Researcher: The target is a 4Fe-4S dicluster protein from Rikenellaceae, and the stretch we have may be only one domain of it. The binder is a 92-residue minibinder.
Target sequence: MVKFGFTTRKDSMIMLDKADLSLRRTLISEYPEYQLCINCGACSAVCTAAQLTSFNIREVKLNIDRGQTVSLKNEIAKCMICGKCEMICPKNVSNRKIVLLINKHLQEQHG
Starting binder: GGGVEELIDVGIEILRKLAKIVENGSKEAAEKAKKILMEITEKVVDPALNALKQLEQQQQQQQQRRRLKKKLMKFFDQHDKVEAKIFKLLQQ

Predicted complex (target, then binder):
């Protein structure tokens, strides 16, 4: 059962202070097409991992845009980089490239 | 045909064999299969998607584009089967 206390906007501001937009900046620098995503969800709709697990590439990108990267490593490990999402993306954004760059960057941060 | 269609066909056969390996496999086999799956997929899907993008910009090549897309969809169908088996084993 989740706690029923409402968290004030102060908690939201504290979470923003922990937001880490450096990953987003790195992704855009290395793959400018990251910004072409229109958040339509077509990628998540065809994604087999999203049908079988909690993984959702649209949500991953939204969380990166908000600087919320705490669970990121565990979630992207569920992507097997098949590329089906890239084939159907109306903006030809490669989520495979994005996931690979995230993995590379997270490894360098823990190194 | 060109080399990309043959690459897809070879990739499908490798995925079919990988599916058999993980069907009755352990978690260790599933982890190894996941690494192999991702390597094969990168080597097949990158050139296949690049070829599709070039064919989409060449209106007179629509039959070749449709054929390549159908082969790539068959690859994805086999990939889905392997992926599902891997997730089943890793989440036990």
């Amino acid at each position: 059962m989740v706690k029923f206390g409402f968290t004030t906007r102060k908690d939201s501001m504290i979470m923003l202070d922990k937001a880490d937009l450096s990953l987003r900046r790195t992704l855009i620098s290395e793959y400018p097409e990251y910004q072409l995503c229109i958040n339509c969800g077509a990628c998540s709709a065809v994604c087999t991992a999203a049908q079988l697990t909690s993984f959702n590439i649209r949500e991953v990108k939204l969380n990166i845009d908000r600087g919320q990267t705490v669970s990121l490593k565990n979630e992207i490990a569920k992507c097997m980089i098949c590329g089906k999402c890239e084939m159907i993306c109306p903006k030809n954004v490669s989520n495979r490239k994005i996931v690979l760059l995230i993995n590379k960057h997270l490894q360098e941060q823990h190194g | 045909g060109g080399g990309v269609e043959e690459l897809i066909d070879v990739g499908i056969e490798i995925l079919r064999k990988l599916a058999k390996i993980v069907e009755n496999g352990s978690k260790e086999a599933a982890e190894k299969a996941k690494k192999i799956l991702m390597e094969i997929t990168e080597k097949v899907v990158d050139p296949a998607l690049n070829a599709l993008k070039q064919l989409e910009q060449q209106q007179q090549q629509q039959q070749q584009r449709r054929r390549l897309k159908k082969k790539l969809m068959k690859f994805f169908d086999q990939h889905d089967k392997v992926e599902a088996k891997i997730f089943k084993l890793l989440q036990q």
What does the site look like?

Modeller: On the target, it combines helical residues around T48 to L52, A77 to K78, K84 to M87 and R96 to N103 with a loop running from C79 to G83. M80, I81 and M87 offer greasy surface, while K78, K84, R96 and K97 bring positive charge. The binder lays its second and third helices against this. Nothing here has been tested at the bench: the structures and the outcomes are all computed.

Researcher: Start with binder L49, on helix 2, which packs on the target's E86 and M87. Is L49→K expected to increase the affinity of the binder for the target?

Modeller: No; a large decrease is predicted, so the starting design remains the current lead. The model can't place K49 with any confidence. My inference is that a charged chain is a poor replacement for a greasy one beside M87, even with the acidic E86 close by.

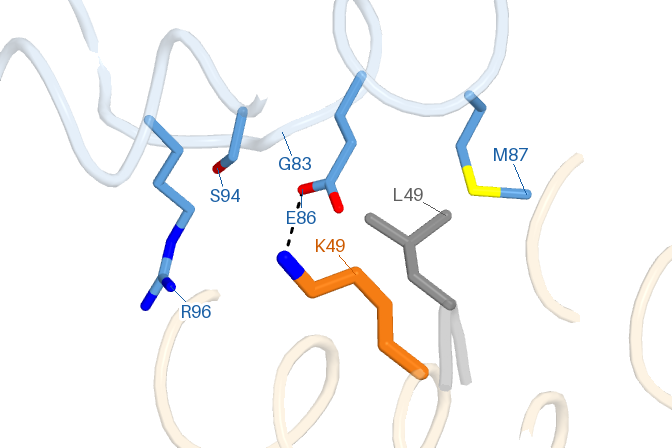
Close-up of L49→K, with the old side chain in gray, the new one in orange and the target's G83, E86, M87, S94 and R96 in blue. The close-ups each come from a single predicted structure, whose polar contacts are dashed; the discussion ignores those that don't recur across predictions.

Researcher: Same position, same old contacts with E86 and M87. Would L49→F hurt how this binder sticks to the target?

Modeller: No, it's predicted to help, and this variant becomes the current lead. F49 keeps both contacts and adds the target's G83. Binder K53 loses its salt bridge with E86, so the gain comes despite that. The likely reason is that a large aromatic ring covers more of the greasy surface.

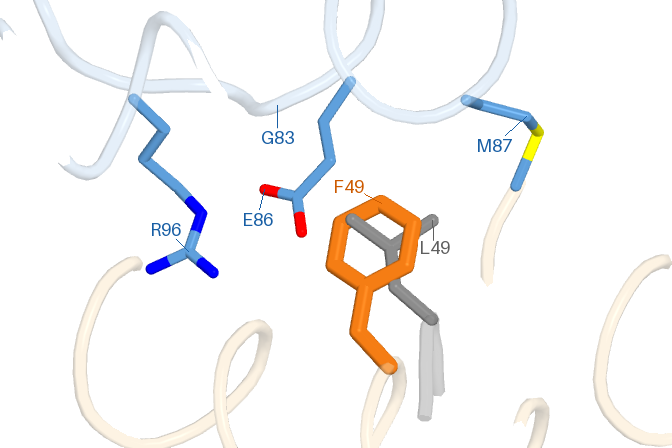
Close-up of L49→F beside the target's G83, E86, M87 and R96.

Researcher: Now a double variant on that lead. F49 touches the target's G83, E86 and M87, and binder I86, on helix 3, packs on M80. Is binding worse or better with F49→Q plus I86→E?

Modeller: Much worse, by prediction, and the lead is unchanged. Neither new side chain gets a reliable position. Both substitutions put polar groups where greasy ones sat, which probably suits M87 and M80 badly, but the pair can't tell us which one matters more.

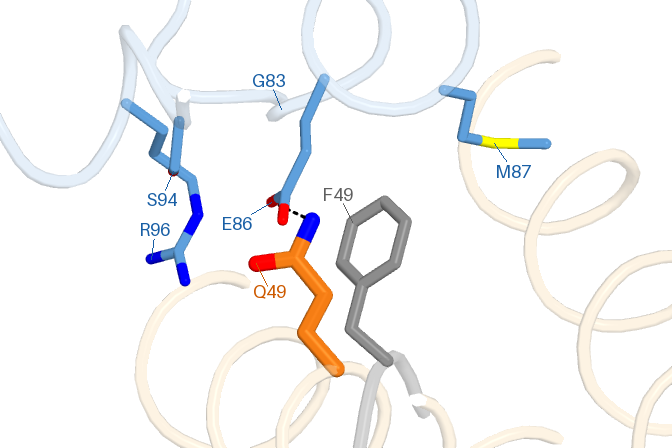
Close-up of F49→Q beside the target's G83, E86, M87, S94 and R96.

Researcher: Next, T41 on helix 2 rests against the target's I81 and C82, and F87 near the end of helix 3 packs on A49, L52, T53, K78 and M80. What verdict would you give T41→N with F87→Y?

Modeller: Unfavourable; predicted binding goes down, and the lead stands. N41 keeps its packing, its side chain hydrogen-bonds to the backbone of M80, and its own backbone bonds to R96. Y87 bonds to the backbone of K78 but no longer packs on that residue. Elsewhere, binder H79 loses a hydrogen bond to M80's backbone and D80 stops packing on T48. Those losses may outweigh the gains; which substitution is responsible stays open.

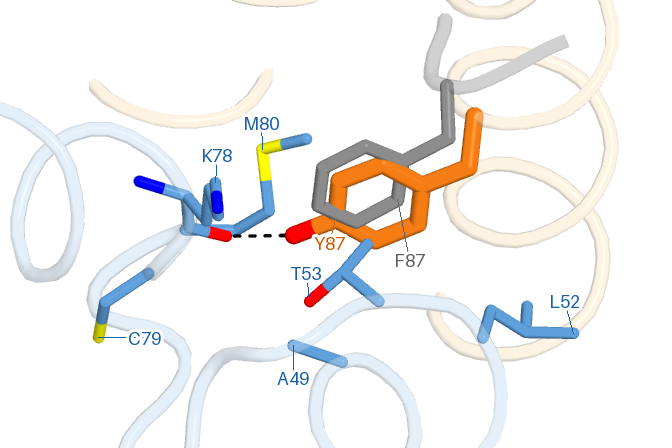
Close-up of F87→Y beside the target's A49, L52, T53, K78, C79 and M80.

Researcher: I'm working through a panel and would value your view. L37, on helix 2, packs on the target's M80, and F87 covers the five residues just listed. Do L37→V and F87→N together make the binder stick better?

Modeller: No, the prediction is much weaker binding, and the lead holds. Neither V37 nor N87 is placed with confidence. Asparagine is small and polar, so it probably can't replace the broad greasy cover of F87, though the valine may share the blame.

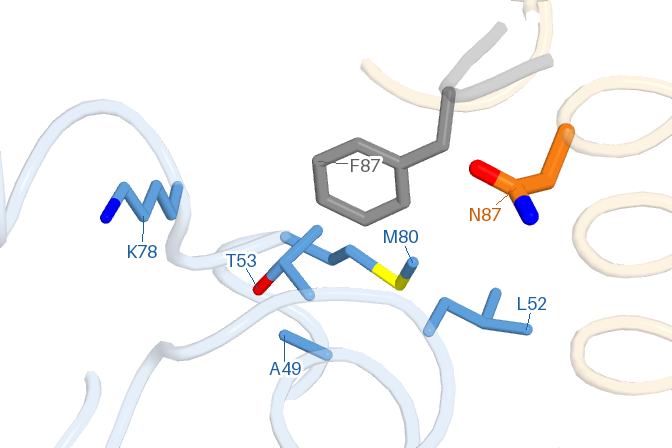
Close-up of F87→N beside the target's A49, L52, T53, K78 and M80.

Researcher: H79, on helix 3, hydrogen-bonds to the backbone of the target's M80 and packs on M80 and C82. F87 is as before. Does the variant with H79→L and F87→W outperform the current lead?

Modeller: No, it's predicted to underperform, so the lead carries on. L79 touches only C82, and W87 loses A49 while keeping the rest. Contacts from T41 to I81 and from V45 to R96 also disappear. Leucine's side chain can't hydrogen-bond, which is a plausible part of the cost, but the tryptophan changes at the same time.

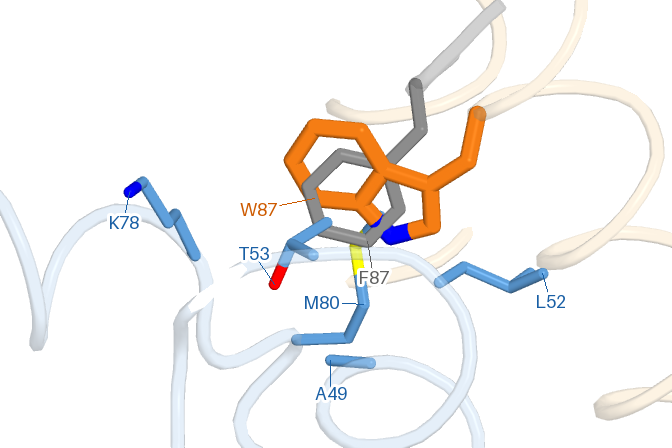
Close-up of F87→W, in the variant with H79→L, beside the target's A49, L52, T53, K78 and M80.

Researcher: D46, on helix 2, forms a salt bridge with the target's R96, and I86 packs on M80. Is D46→N with I86→L expected to increase affinity?

Modeller: No; a decrease is expected, and the lead is kept. N46 still hydrogen-bonds to R96 but carries no charge, while L86 packs on M80 just as isoleucine does. Losing the charge pair is the likelier reason, though the two substitutions aren't separated.

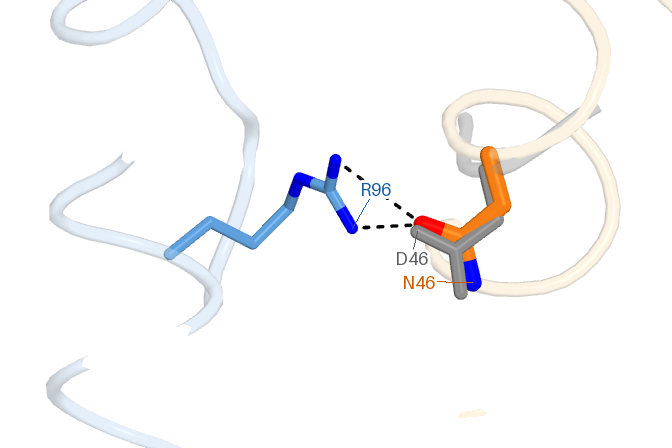
Close-up of D46→N beside the target's R96.

Researcher: The binder's own L52, late in helix 2, only grazes the target's M87. Would L52→E hurt how this binder sticks?

Modeller: Yes, it's predicted to hurt, and badly; the lead stays put. E52 has no dependable placement. An acid probably sits poorly beside greasy M87, but so slight an original contact doesn't account for so large a drop.

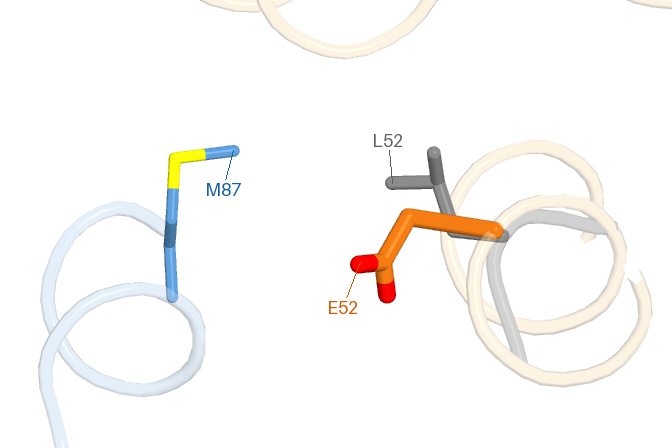
Close-up of the binder's L52→E beside the target's M87.

Researcher: Take the binder's L52 again, with its light touch on M87, alongside I86, which packs on M80. Is binding worse or better with L52→I and I86→M?

Modeller: Much worse, the model predicts, and the lead is retained. I52 makes no lasting contact with the target, while M86 still packs on M80. K53 regains its salt bridge with E86, but K34 loses its hydrogen bond to A77's backbone, and the contacts from T41 to I81 and V45 to R96 go too. Both new residues are greasy, so polarity isn't the answer, and the contacts don't show which substitution sets off those losses.

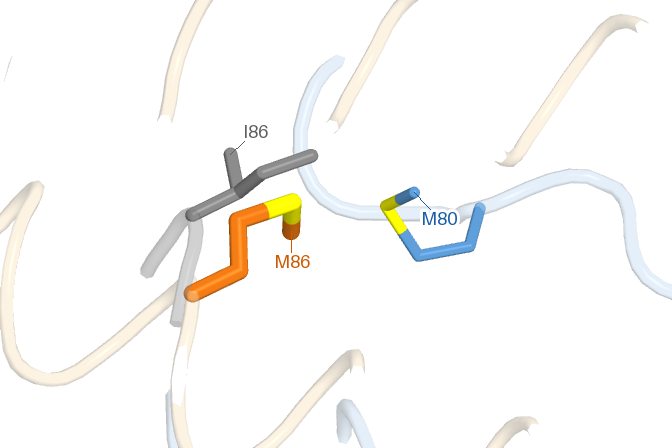
Close-up of I86→M, in the variant with L52→I, beside the target's M80.

Researcher: E83, on helix 3, packs on the target's T48 and M80 and hydrogen-bonds to the backbone of A49. F87 has its usual five neighbours. What verdict for E83→Y with F87→Y?

Modeller: Strongly unfavourable, as predicted; the lead doesn't change. Y83 packs on T48, A49, L52 and M80 and bonds to K78's backbone. Y87 bonds to the backbone of the target's L52 but packs only on L52 and T53. I86 also loses M80. Perhaps the bulky ring at 83 takes space that the ring at 87 needs.

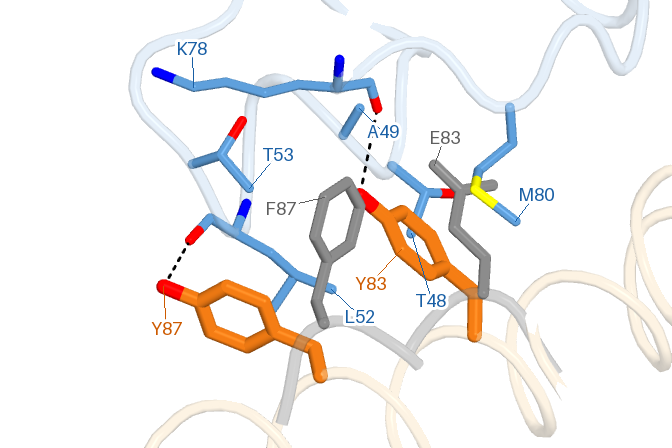
Close-up of E83→Y and F87→Y beside the target's T48, A49, L52, T53, K78 and M80.

Researcher: F87 alone, then, from the same five contacts. Does F87→K make the binder stick better to the target?

Modeller: No, it's predicted to make binding worse, and the lead remains. K87 still packs on L52, T53 and M80 and hydrogen-bonds to the backbone of K78, but it gives up packing on A49 and K78. A positive chain next to the target's own lysine, without the ring's greasy face, is a likely reason.

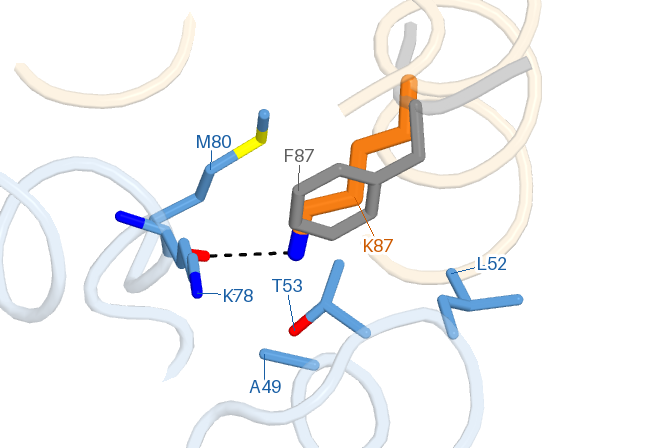
Close-up of F87→K beside the target's A49, L52, T53, K78 and M80.

Researcher: D46 has its salt bridge with R96; E83 packs on T48 and M80 and bonds to A49's backbone. Does the variant with D46→E and E83→M outperform the current lead?

Modeller: Yes, it's predicted to outperform, and it becomes the new lead. E46 keeps the salt bridge and also packs on R96, and binder E42 gains a salt bridge with the same arginine. M83 keeps T48 and M80 but gives up the hydrogen bond. The extra charge pairing around R96 probably helps, though the methionine could contribute as well.

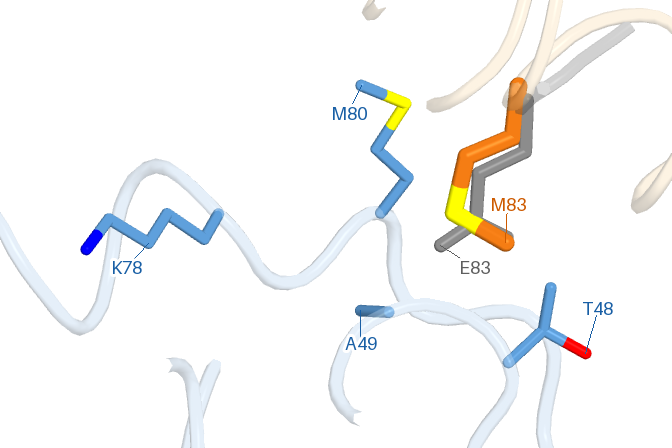
Close-up of E83→M, in the variant with D46→E, beside the target's T48, A49, K78 and M80.

Researcher: On this new lead, T41 still packs on the target's I81 and C82. Is T41→N by itself expected to increase affinity?

Modeller: No; a large decrease is expected, and the lead stays. N41 keeps both contacts and hydrogen-bonds to M80's backbone. However, E42 loses its salt bridge with R96, and H79 loses both its hydrogen bond and its packing on M80. The more polar asparagine may simply fit this spot poorly, though its own contacts don't show why.

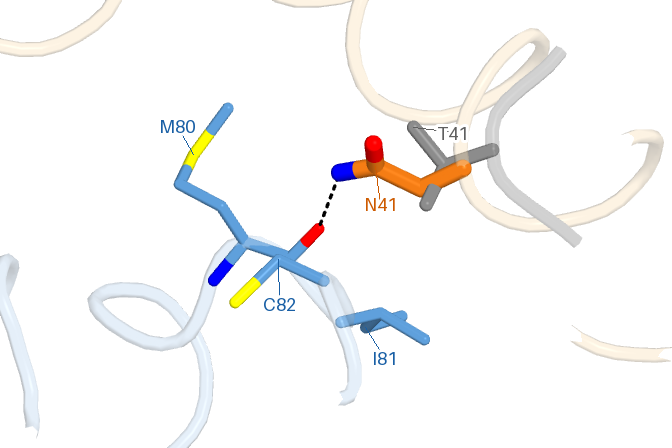
Close-up of T41→N beside the target's M80, I81 and C82.

Researcher: F49 packs on G83, E86 and M87, and F87 on A49, L52, T53, K78 and M80. Would F49→W with F87→W hurt how this binder sticks?

Modeller: Yes, the predicted harm is large, so the lead is untouched. W49 hydrogen-bonds to E86 and packs on E86 and M87 but misses G83. W87 bonds to the backbone of the target's L52 and packs only on L52 and T53. K34, T41 and V45 lose contacts too. Tryptophan's greater size is a reasonable suspect, but not at one position in particular.

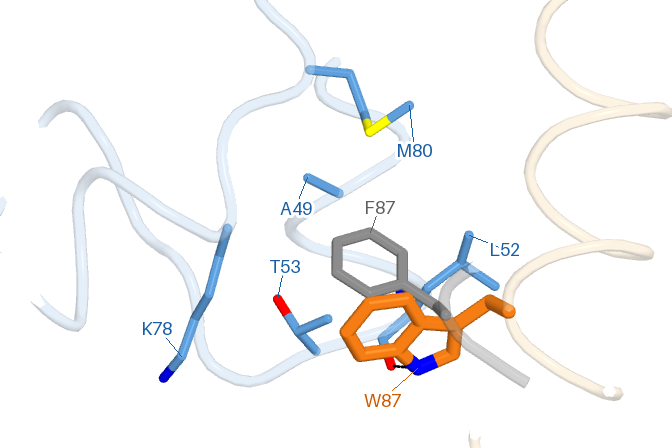
Close-up of F87→W, in the variant with F49→W, beside the target's A49, L52, T53, K78 and M80.

Researcher: Back to F87 and its five contacts, with one substitution only. Is binding worse or better with F87→Y?

Modeller: Neither; it's predicted to be about unchanged, and the lead is kept. Y87 holds all five contacts and adds a hydrogen bond to K78's backbone. The aromatic ring is preserved, which probably explains the tolerance; the added bond brings no visible gain.

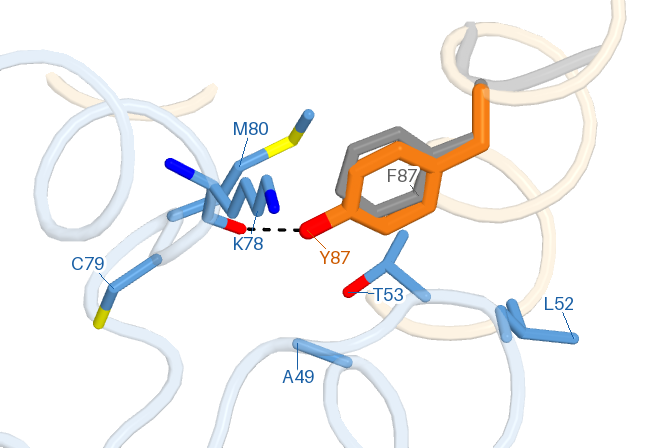
Close-up of F87→Y as a single substitution beside the target's A49, L52, T53, K78, C79 and M80.

Researcher: E42, on helix 2, holds its salt bridge with the target's R96. What verdict would you give E42→L?

Modeller: Unfavourable; predicted binding goes down, and the lead stands. L42 packs on I81 and L100, and Q91 gains a hydrogen bond to the backbone of the target's L52. Against that, the salt bridge is gone, E46 no longer packs on R96, and I86 loses M80. Giving up a charge partner for R96 is the likely cost.

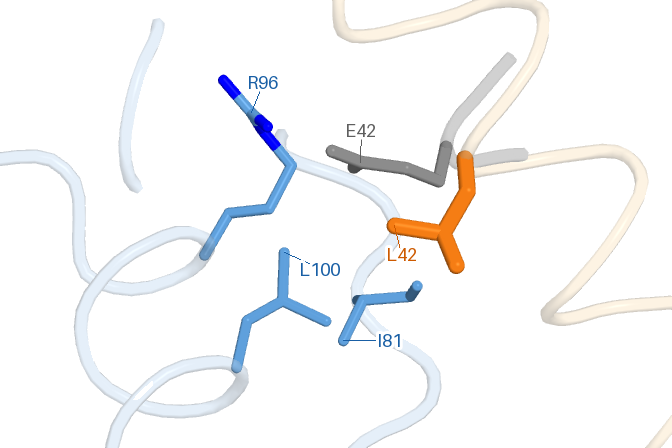
Close-up of E42→L beside the target's I81, R96 and L100.

Researcher: So which design ends up best?

Modeller: The one carrying L49→F, D46→E and E83→M, predicted to bind far better than the starting design.
Final binder: GGGVEELIDVGIEILRKLAKIVENGSKEAAEKAKKILMEITEKVVEPAFNALKQLEQQQQQQQQRRRLKKKLMKFFDQHDKVMAKIFKLLQQ

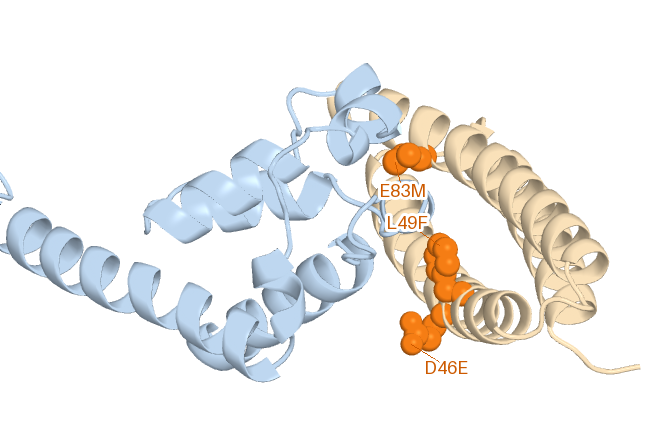
The whole final complex, with the target in pale blue, the binder in pale orange and the side chains that differ from the start as orange spheres.

Researcher: What does this target want from a binder?

Modeller: The predictions favor a greasy, aromatic-rich face with acids at one edge. At 49, phenylalanine suits the patch around G83, E86 and M87; lysine looks poor, and glutamine and tryptophan fare badly in pairs. At 87, keep phenylalanine or tyrosine over A49, L52, T53, K78 and M80, and avoid lysine. Asparagine and tryptophan there also appear only in losing pairs.

At 42 and 46, the target's R96 favors acids. Losing the one at 42 is costly by itself; the case at 46 rests on paired substitutions. Methionine at 83 belongs to a winning pair, so its own share is unknown. Keep threonine at 41, since asparagine alone is predicted to be very costly despite its extra hydrogen bond. Keep leucine at the binder's 52 as well: glutamate there is strongly disfavored, for reasons the contacts don't fully reveal.

One loose end is binder K53, which sits near the target's K97 with like charge. No variant tests it. The broader lesson is that a new hydrogen bond doesn't reliably repay lost packing or a lost charge pair.